Student: The target is an SRPBCC family protein from an Anaerolineales bacterium: MKAIRIKKAIRVQAETTTVYAHLADITNHPGLQPLVVETQELGRSVDEAGHTVVHFFSIEQFRFLGFLPYRNKIRVKMVQVPEENLIIHEVESFPNIRLISQTRFEPKEGGGTAVSETLDIDTPNLLAGFVQKTADTAHEALLQNLKARLEAV

The starting minibinder is: MSELLKEYLAEMDKELDKVAEKAKKEGMSDDDTFAEIARVMKTTDLAYYKKGDSSEETRANIFNFMQNYIEKADAYLN

Tutor: All structures and binding effects here are computed predictions, not laboratory measurements.

Student: The first substitution is K to I at position 42, in the binder's second helix, where lysine rests against target F67. Is this variant predicted to bind more tightly or more loosely?

Tutor: Much more loosely, with no reliable placement on the target. Lysine's long, flexible chain may lie along the ring in a way that short, branched isoleucine cannot. The starting design remains the template, our best so far.

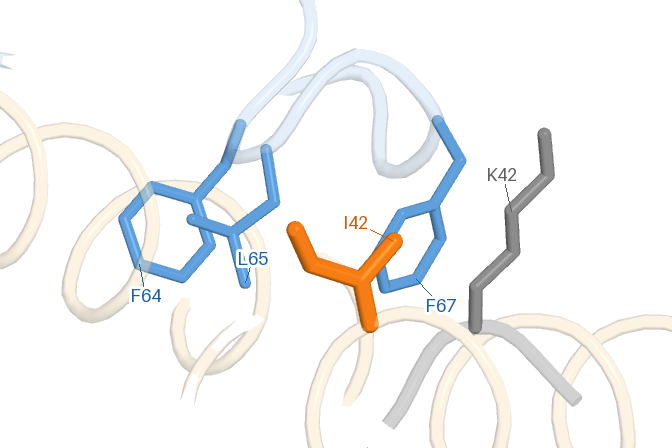
K to I at position 42, overlaid on the template's pose near target F64, L65 and F67, with the old side chain gray, the new orange and the target blue. These views use one predicted model apiece and draw its polar contacts as dashes; some don't hold up in repeat predictions, and the text doesn't count them.

Student: In the third helix, D74 touches target P124 and L126 and hydrogen-bonds to the backbone of N125 and L126. With D to L at position 74, do we lose predicted affinity?

Tutor: Yes, heavily, and no dependable pose emerges. Aspartate probably caps the start of a target helix, where backbone NH groups need partners. Leucine cannot accept those hydrogen bonds.

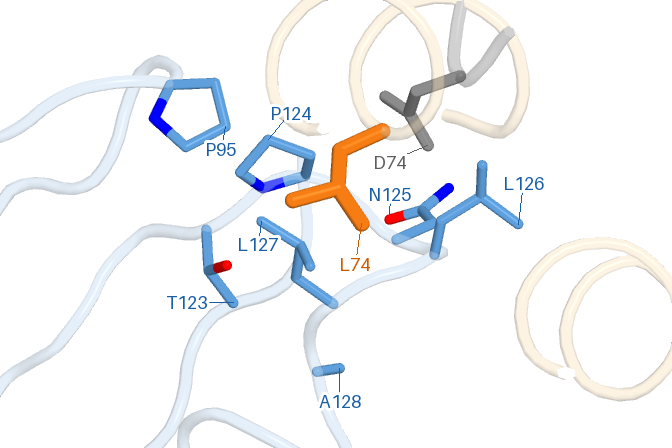
D to L at position 74, overlaid on the template's pose beside target P124, N125 and L126.

Student: N61, in the same helix, has no consistent target contact. Should I expect N to Y at position 61 to change binding?

Tutor: Expect it to stay about the same. Tyrosine finds no steady partner either, which probably explains the indifference, although binder R59 loses target P69 and binder I62 loses target L68. We keep the template.

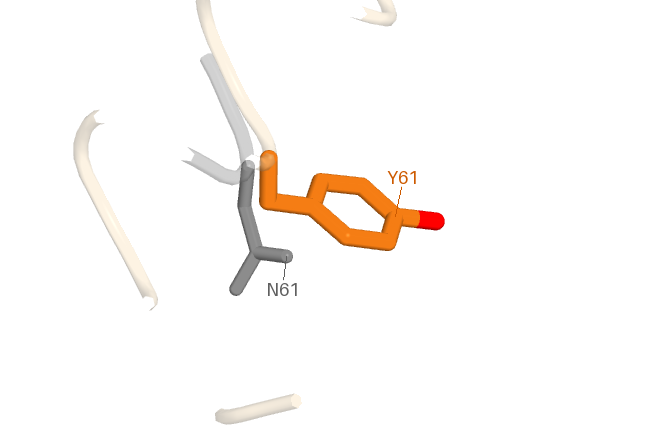
N to Y at position 61, with no target residue close enough to draw.

Student: Binder F34 sits against target L65, L126, L127 and F130, while binder E71 hydrogen-bonds to target N96. Is F to I at position 34, with E to Y at position 71, favourable for binding?

Tutor: Strongly unfavourable in the prediction, which leaves the pose unresolved. Isoleucine may underfill that hydrophobic cluster, or tyrosine may fit poorly by the target's loop. The paired substitutions prevent assigning blame.

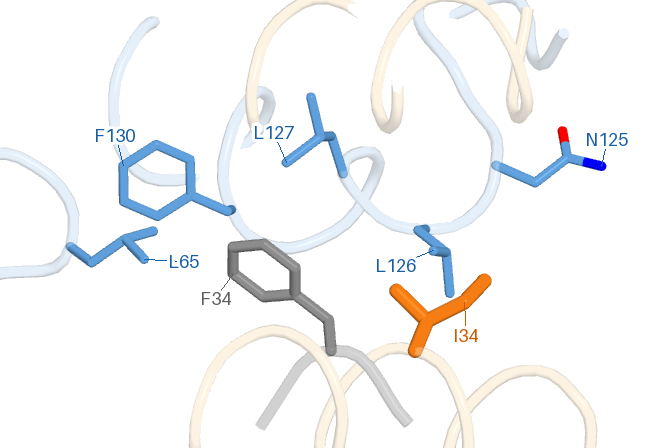
F to I at position 34, overlaid on the template's pose among target L65, L126, L127 and F130.

Student: Binder N68 only grazes target F94. Tell me whether N to Y at position 68 affects binding.

Tutor: It seems to: predicted binding weakens greatly. Tyrosine makes no lasting contact and the binder shifts. Its M41 loses target L65, its F63 loses target F62, and its Q67 loses a hydrogen bond to the target's F94 backbone. The ring may be hard to accommodate in the original pose.

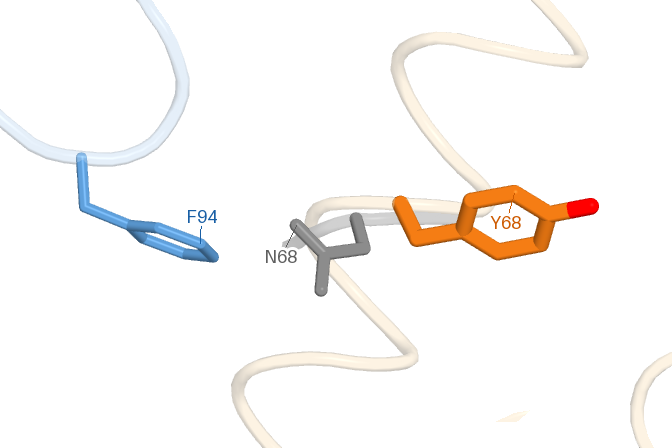
N to Y at position 68, with target F94.

Student: D45, in the second helix, lies against target F67. Will D to Y at position 45 let the binder engage more strongly?

Tutor: Yes, more strongly, according to the model. Tyrosine reaches both F67 and L68 on the target. Binder R59 gains target L68 and binder E71 gains target P95, while binder M41 loses target L65. Tyrosine may cover this greasy strand better than aspartate while keeping a polar tip. This variant becomes the template.

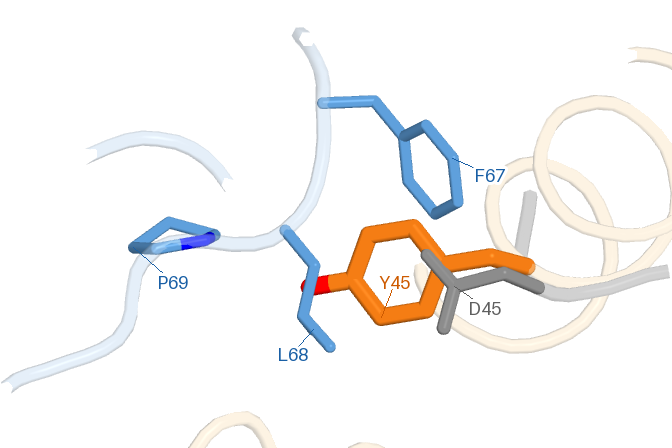
D to Y at position 45, beside target F67, L68 and P69.

Student: Binder A73 just brushes target L126. Relative to the new template, is A to K at position 73 tighter or looser?

Tutor: Looser, by prediction. Lysine still hardly meets L126, and binder E71 loses target P95. Perhaps a charge is unwelcome beside leucine, but the contacts offer no clear explanation.

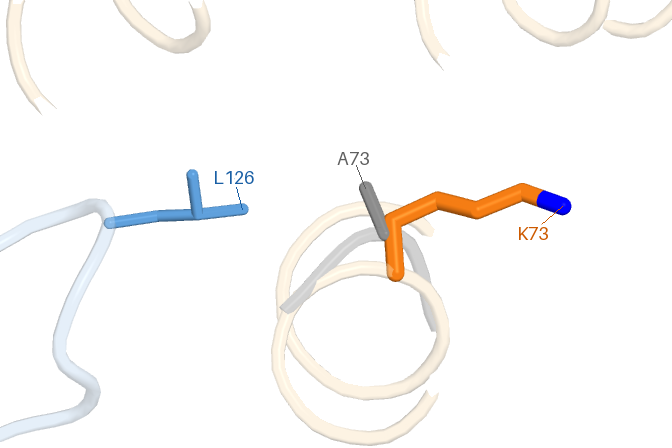
A to K at position 73, near target L126.

Student: Binder I37 skims target L126, and binder E71 rests on target P95. If we make I to M at position 37 and E to L at position 71, do we lose affinity?

Tutor: No, we are predicted to gain it. Methionine remains marginal at L126, while leucine touches target F94, P95 and N96. A nonpolar side chain plausibly suits that loop's rings, though neither substitution is isolated. Both enter the template.

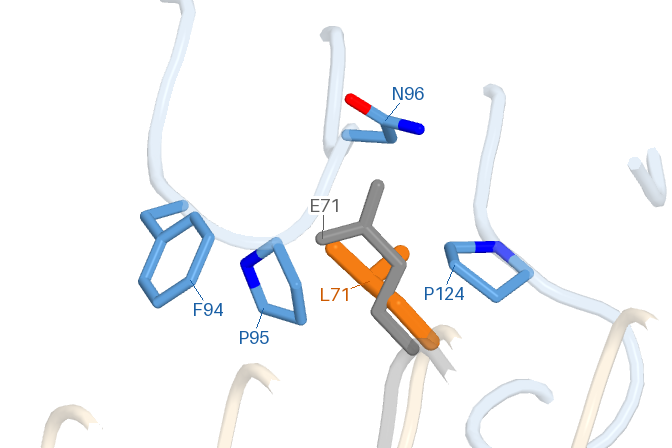
E to L at position 71, beside target F94, P95, N96 and P124.

Student: Binder Y45 covers target F67 and L68. Should I expect Y to K at position 45 to leave binding intact?

Tutor: Expect a change for the worse. Lysine keeps both contacts and adds a hydrogen bond to the F67 backbone, but brings its positive charge near target R63. Repulsion and the missing ring may outweigh that bond, so tyrosine stays.

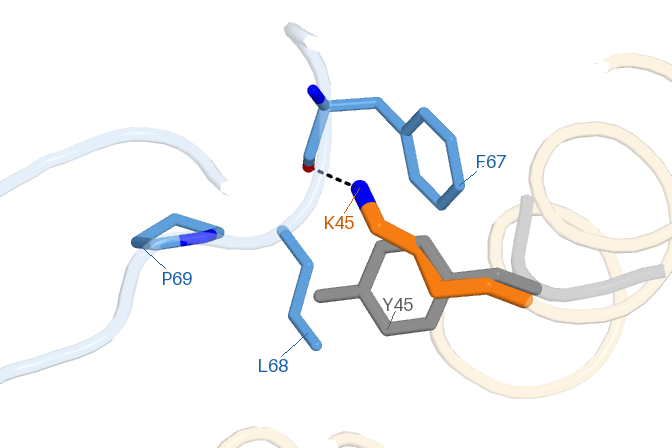
Y to K at position 45, beside target F67, L68 and P69.

Student: R59, in the third helix, touches target L68 and P69 and hydrogen-bonds to the P69 backbone. Is R to E at position 59 favourable or unfavourable?

Tutor: Neither; it looks neutral in the model. Glutamate keeps both contacts without the hydrogen bond. Binder M66 gains target L68, and binder Q67 loses target F64. Packing seems to matter more than charge here. The template keeps arginine.

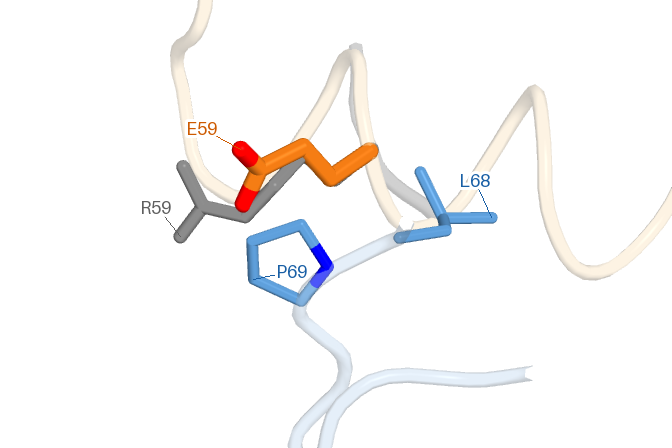
R to E at position 59, against target L68 and P69.

Student: Binder N64 lightly touches target Y70 and F94. Does N to P at position 64 affect binding?

Tutor: It seems to: predicted binding weakens. Proline has no steady target contact, although binder M66 gains target L68 and binder Q67 hydrogen-bonds to the target's F94 backbone. Lacking a backbone NH, proline probably strains the third helix.

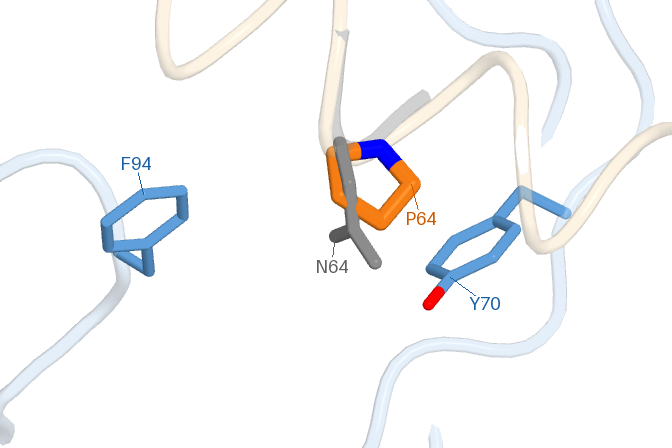
N to P at position 64, near target Y70 and F94.

Student: Binder R59 still meets target L68 and P69, and binder I70 contacts target L127. Will R to Y at position 59, with I to V at position 70, strengthen engagement?

Tutor: No, modelled binding is about as strong. Both keep their packing partners, though the hydrogen bond to P69 goes. Binder A38 gains target L65 and binder M66 gains target L68, while binder D74 packs less against target N125. Preserved packing may explain the tie, and neither substitution is carried forward.

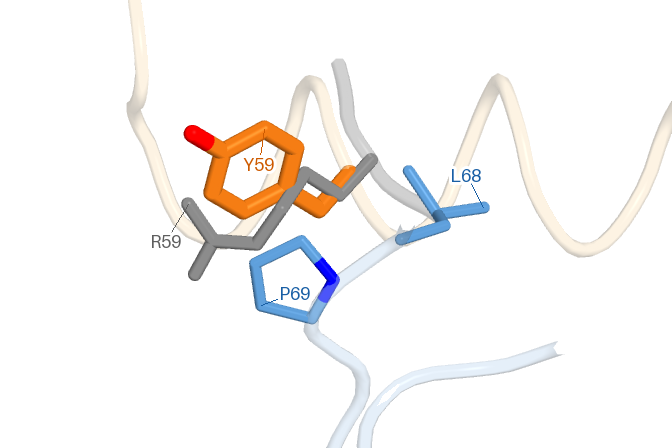
R to Y at position 59, against target L68 and P69.

Student: Binder N68 is at the fringe of target F94, and binder L71 touches target F94, P95 and N96. Is N to F at position 68, with L to F at position 71, tighter or looser?

Tutor: Far looser in the prediction, with no trustworthy pose. Two added rings may crowd the loop. Tyrosine alone at 68 was already damaging, so we cannot say that phenylalanine at 71 is responsible.

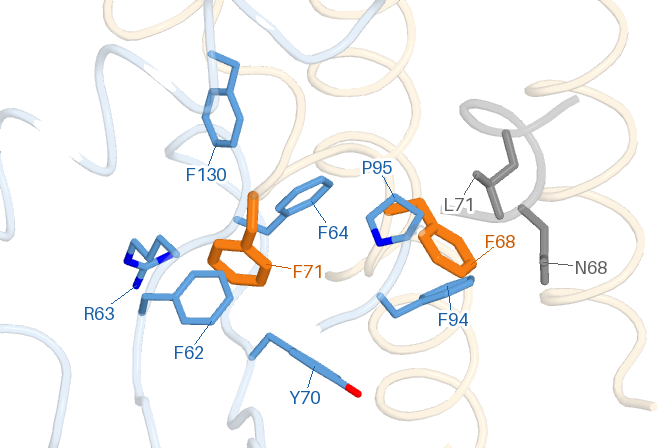
N to F at position 68 and L to F at position 71, overlaid on the template's pose near target F64, Y70, F94 and P95.

Student: Binder Q67 lies against target F64, F94 and P95. With Q to M at position 67, do we lose affinity?

Tutor: No, computed affinity rises. Methionine keeps all those partners, and binder M66 gains target L68. Similar in length to glutamine but nonpolar, it probably suits the surrounding rings better. This is now the template.

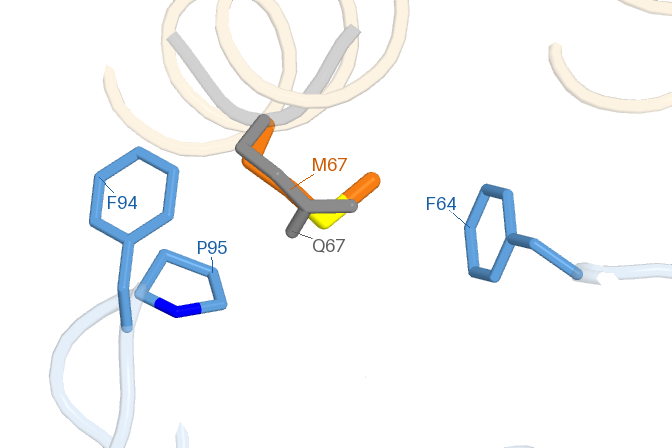
Q to M at position 67, among target F64, F94 and P95.

Student: Should I expect Y to F at position 45, where tyrosine rests on target F67 and L68, to leave binding intact?

Tutor: Expect a large change for the worse, with no convincing pose. Only the hydroxyl is removed, so a ring alone apparently is not enough. The template shows no hydrogen bond from that group to the target, and its contacts do not explain so large a drop.

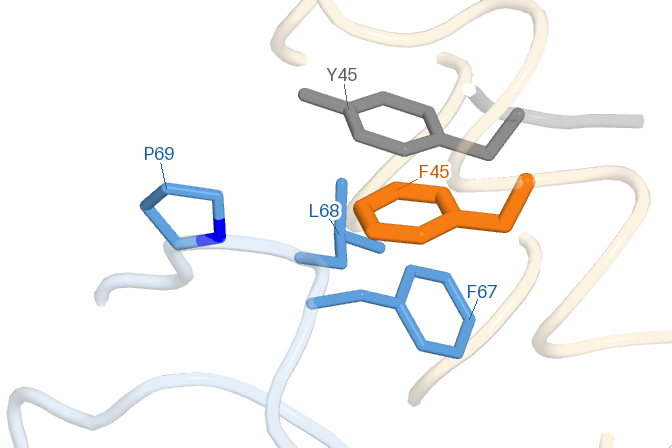
Y to F at position 45, overlaid on the template's pose beside target F67, L68 and P69.

Student: Binder M67 nestles among target F64, F94 and P95. Is M to D at position 67 favourable or unfavourable?

Tutor: Very unfavourable, the model suggests. Aspartate keeps F94 and P95 but misses F64. Binder F63 loses target L68 and binder N68 loses target F94, though binder M41 gains target F67. A short, charged side chain probably pays to shed water here without filling the space. Methionine stays.

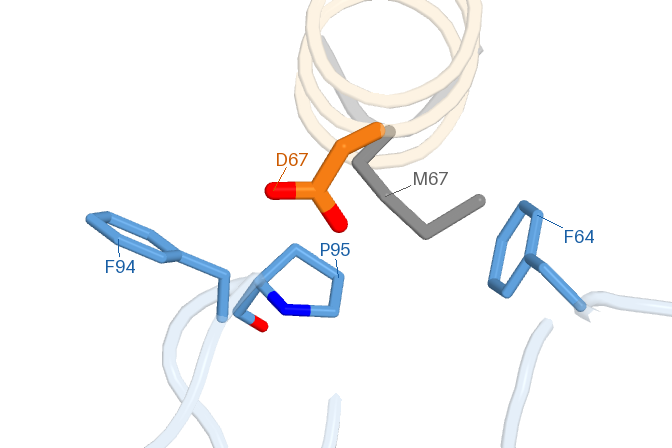
M to D at position 67, near target F64, F94 and P95.

Student: Binder I62 leans on target L68. Does I to Y at position 62 affect binding?

Tutor: It doesn't appear to in the prediction. Tyrosine only brushes L68, suggesting that this contact is dispensable, perhaps because binder neighbours also cover that leucine. The template is unchanged.

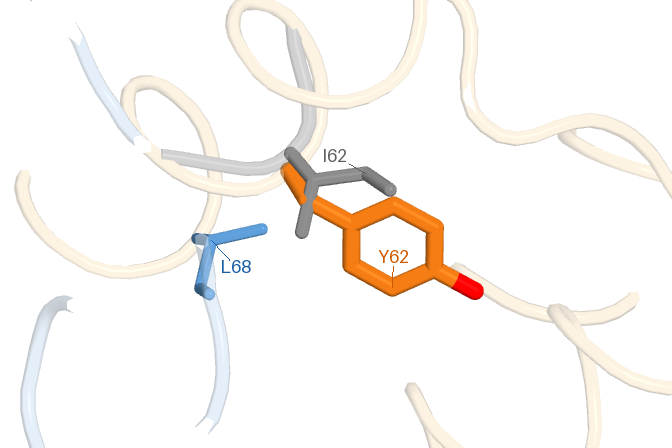
I to Y at position 62, beside target L68.

Student: Which design is best overall?

Tutor: The template carrying M37, Y45, M67 and L71. It has a confidently modelled interface and is predicted to bind far better than the start: MSELLKEYLAEMDKELDKVAEKAKKEGMSDDDTFAEMARVMKTTYLAYYKKGDSSEETRANIFNFMMNYILKADAYLN

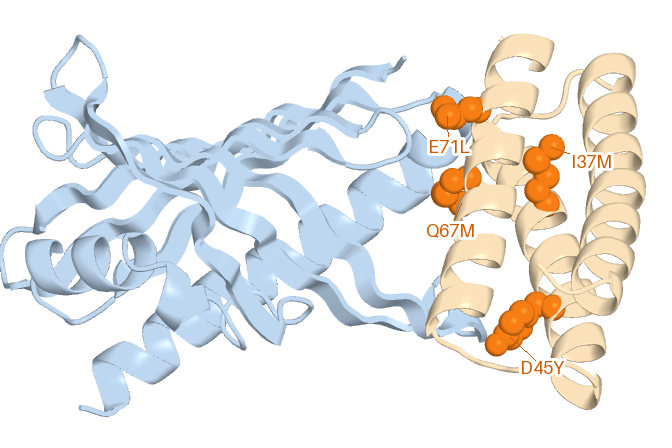
The final complex, with the target pale blue, the binder pale orange and side chains that differ from the start as orange spheres.

Student: What does this target want from a binder?

Tutor: The predictions favor broad nonpolar packing from the second and third helices, with a polar anchor: binder D74, bonded to the target backbone at N125 and L126. On the target's F67 and L68 strand, they favor the binder's long K42 and specifically tyrosine at 45. By the target's F94 and P95 loop, they favor methionine at 67 and probably leucine at 71, which arrived together with M37.

Binder F34 covers the cluster around target L126, L127 and F130, while binder F63 and M66 cover target F64 and L68. These look central, though none was changed alone. Binder positions 59, 61 and 62 appear more tolerant.

The predictions argue against isoleucine at 42, leucine at 74, lysine or phenylalanine at 45, aspartate at 67, a bulky ring at 68, lysine at 73 and proline at 64 within the helix.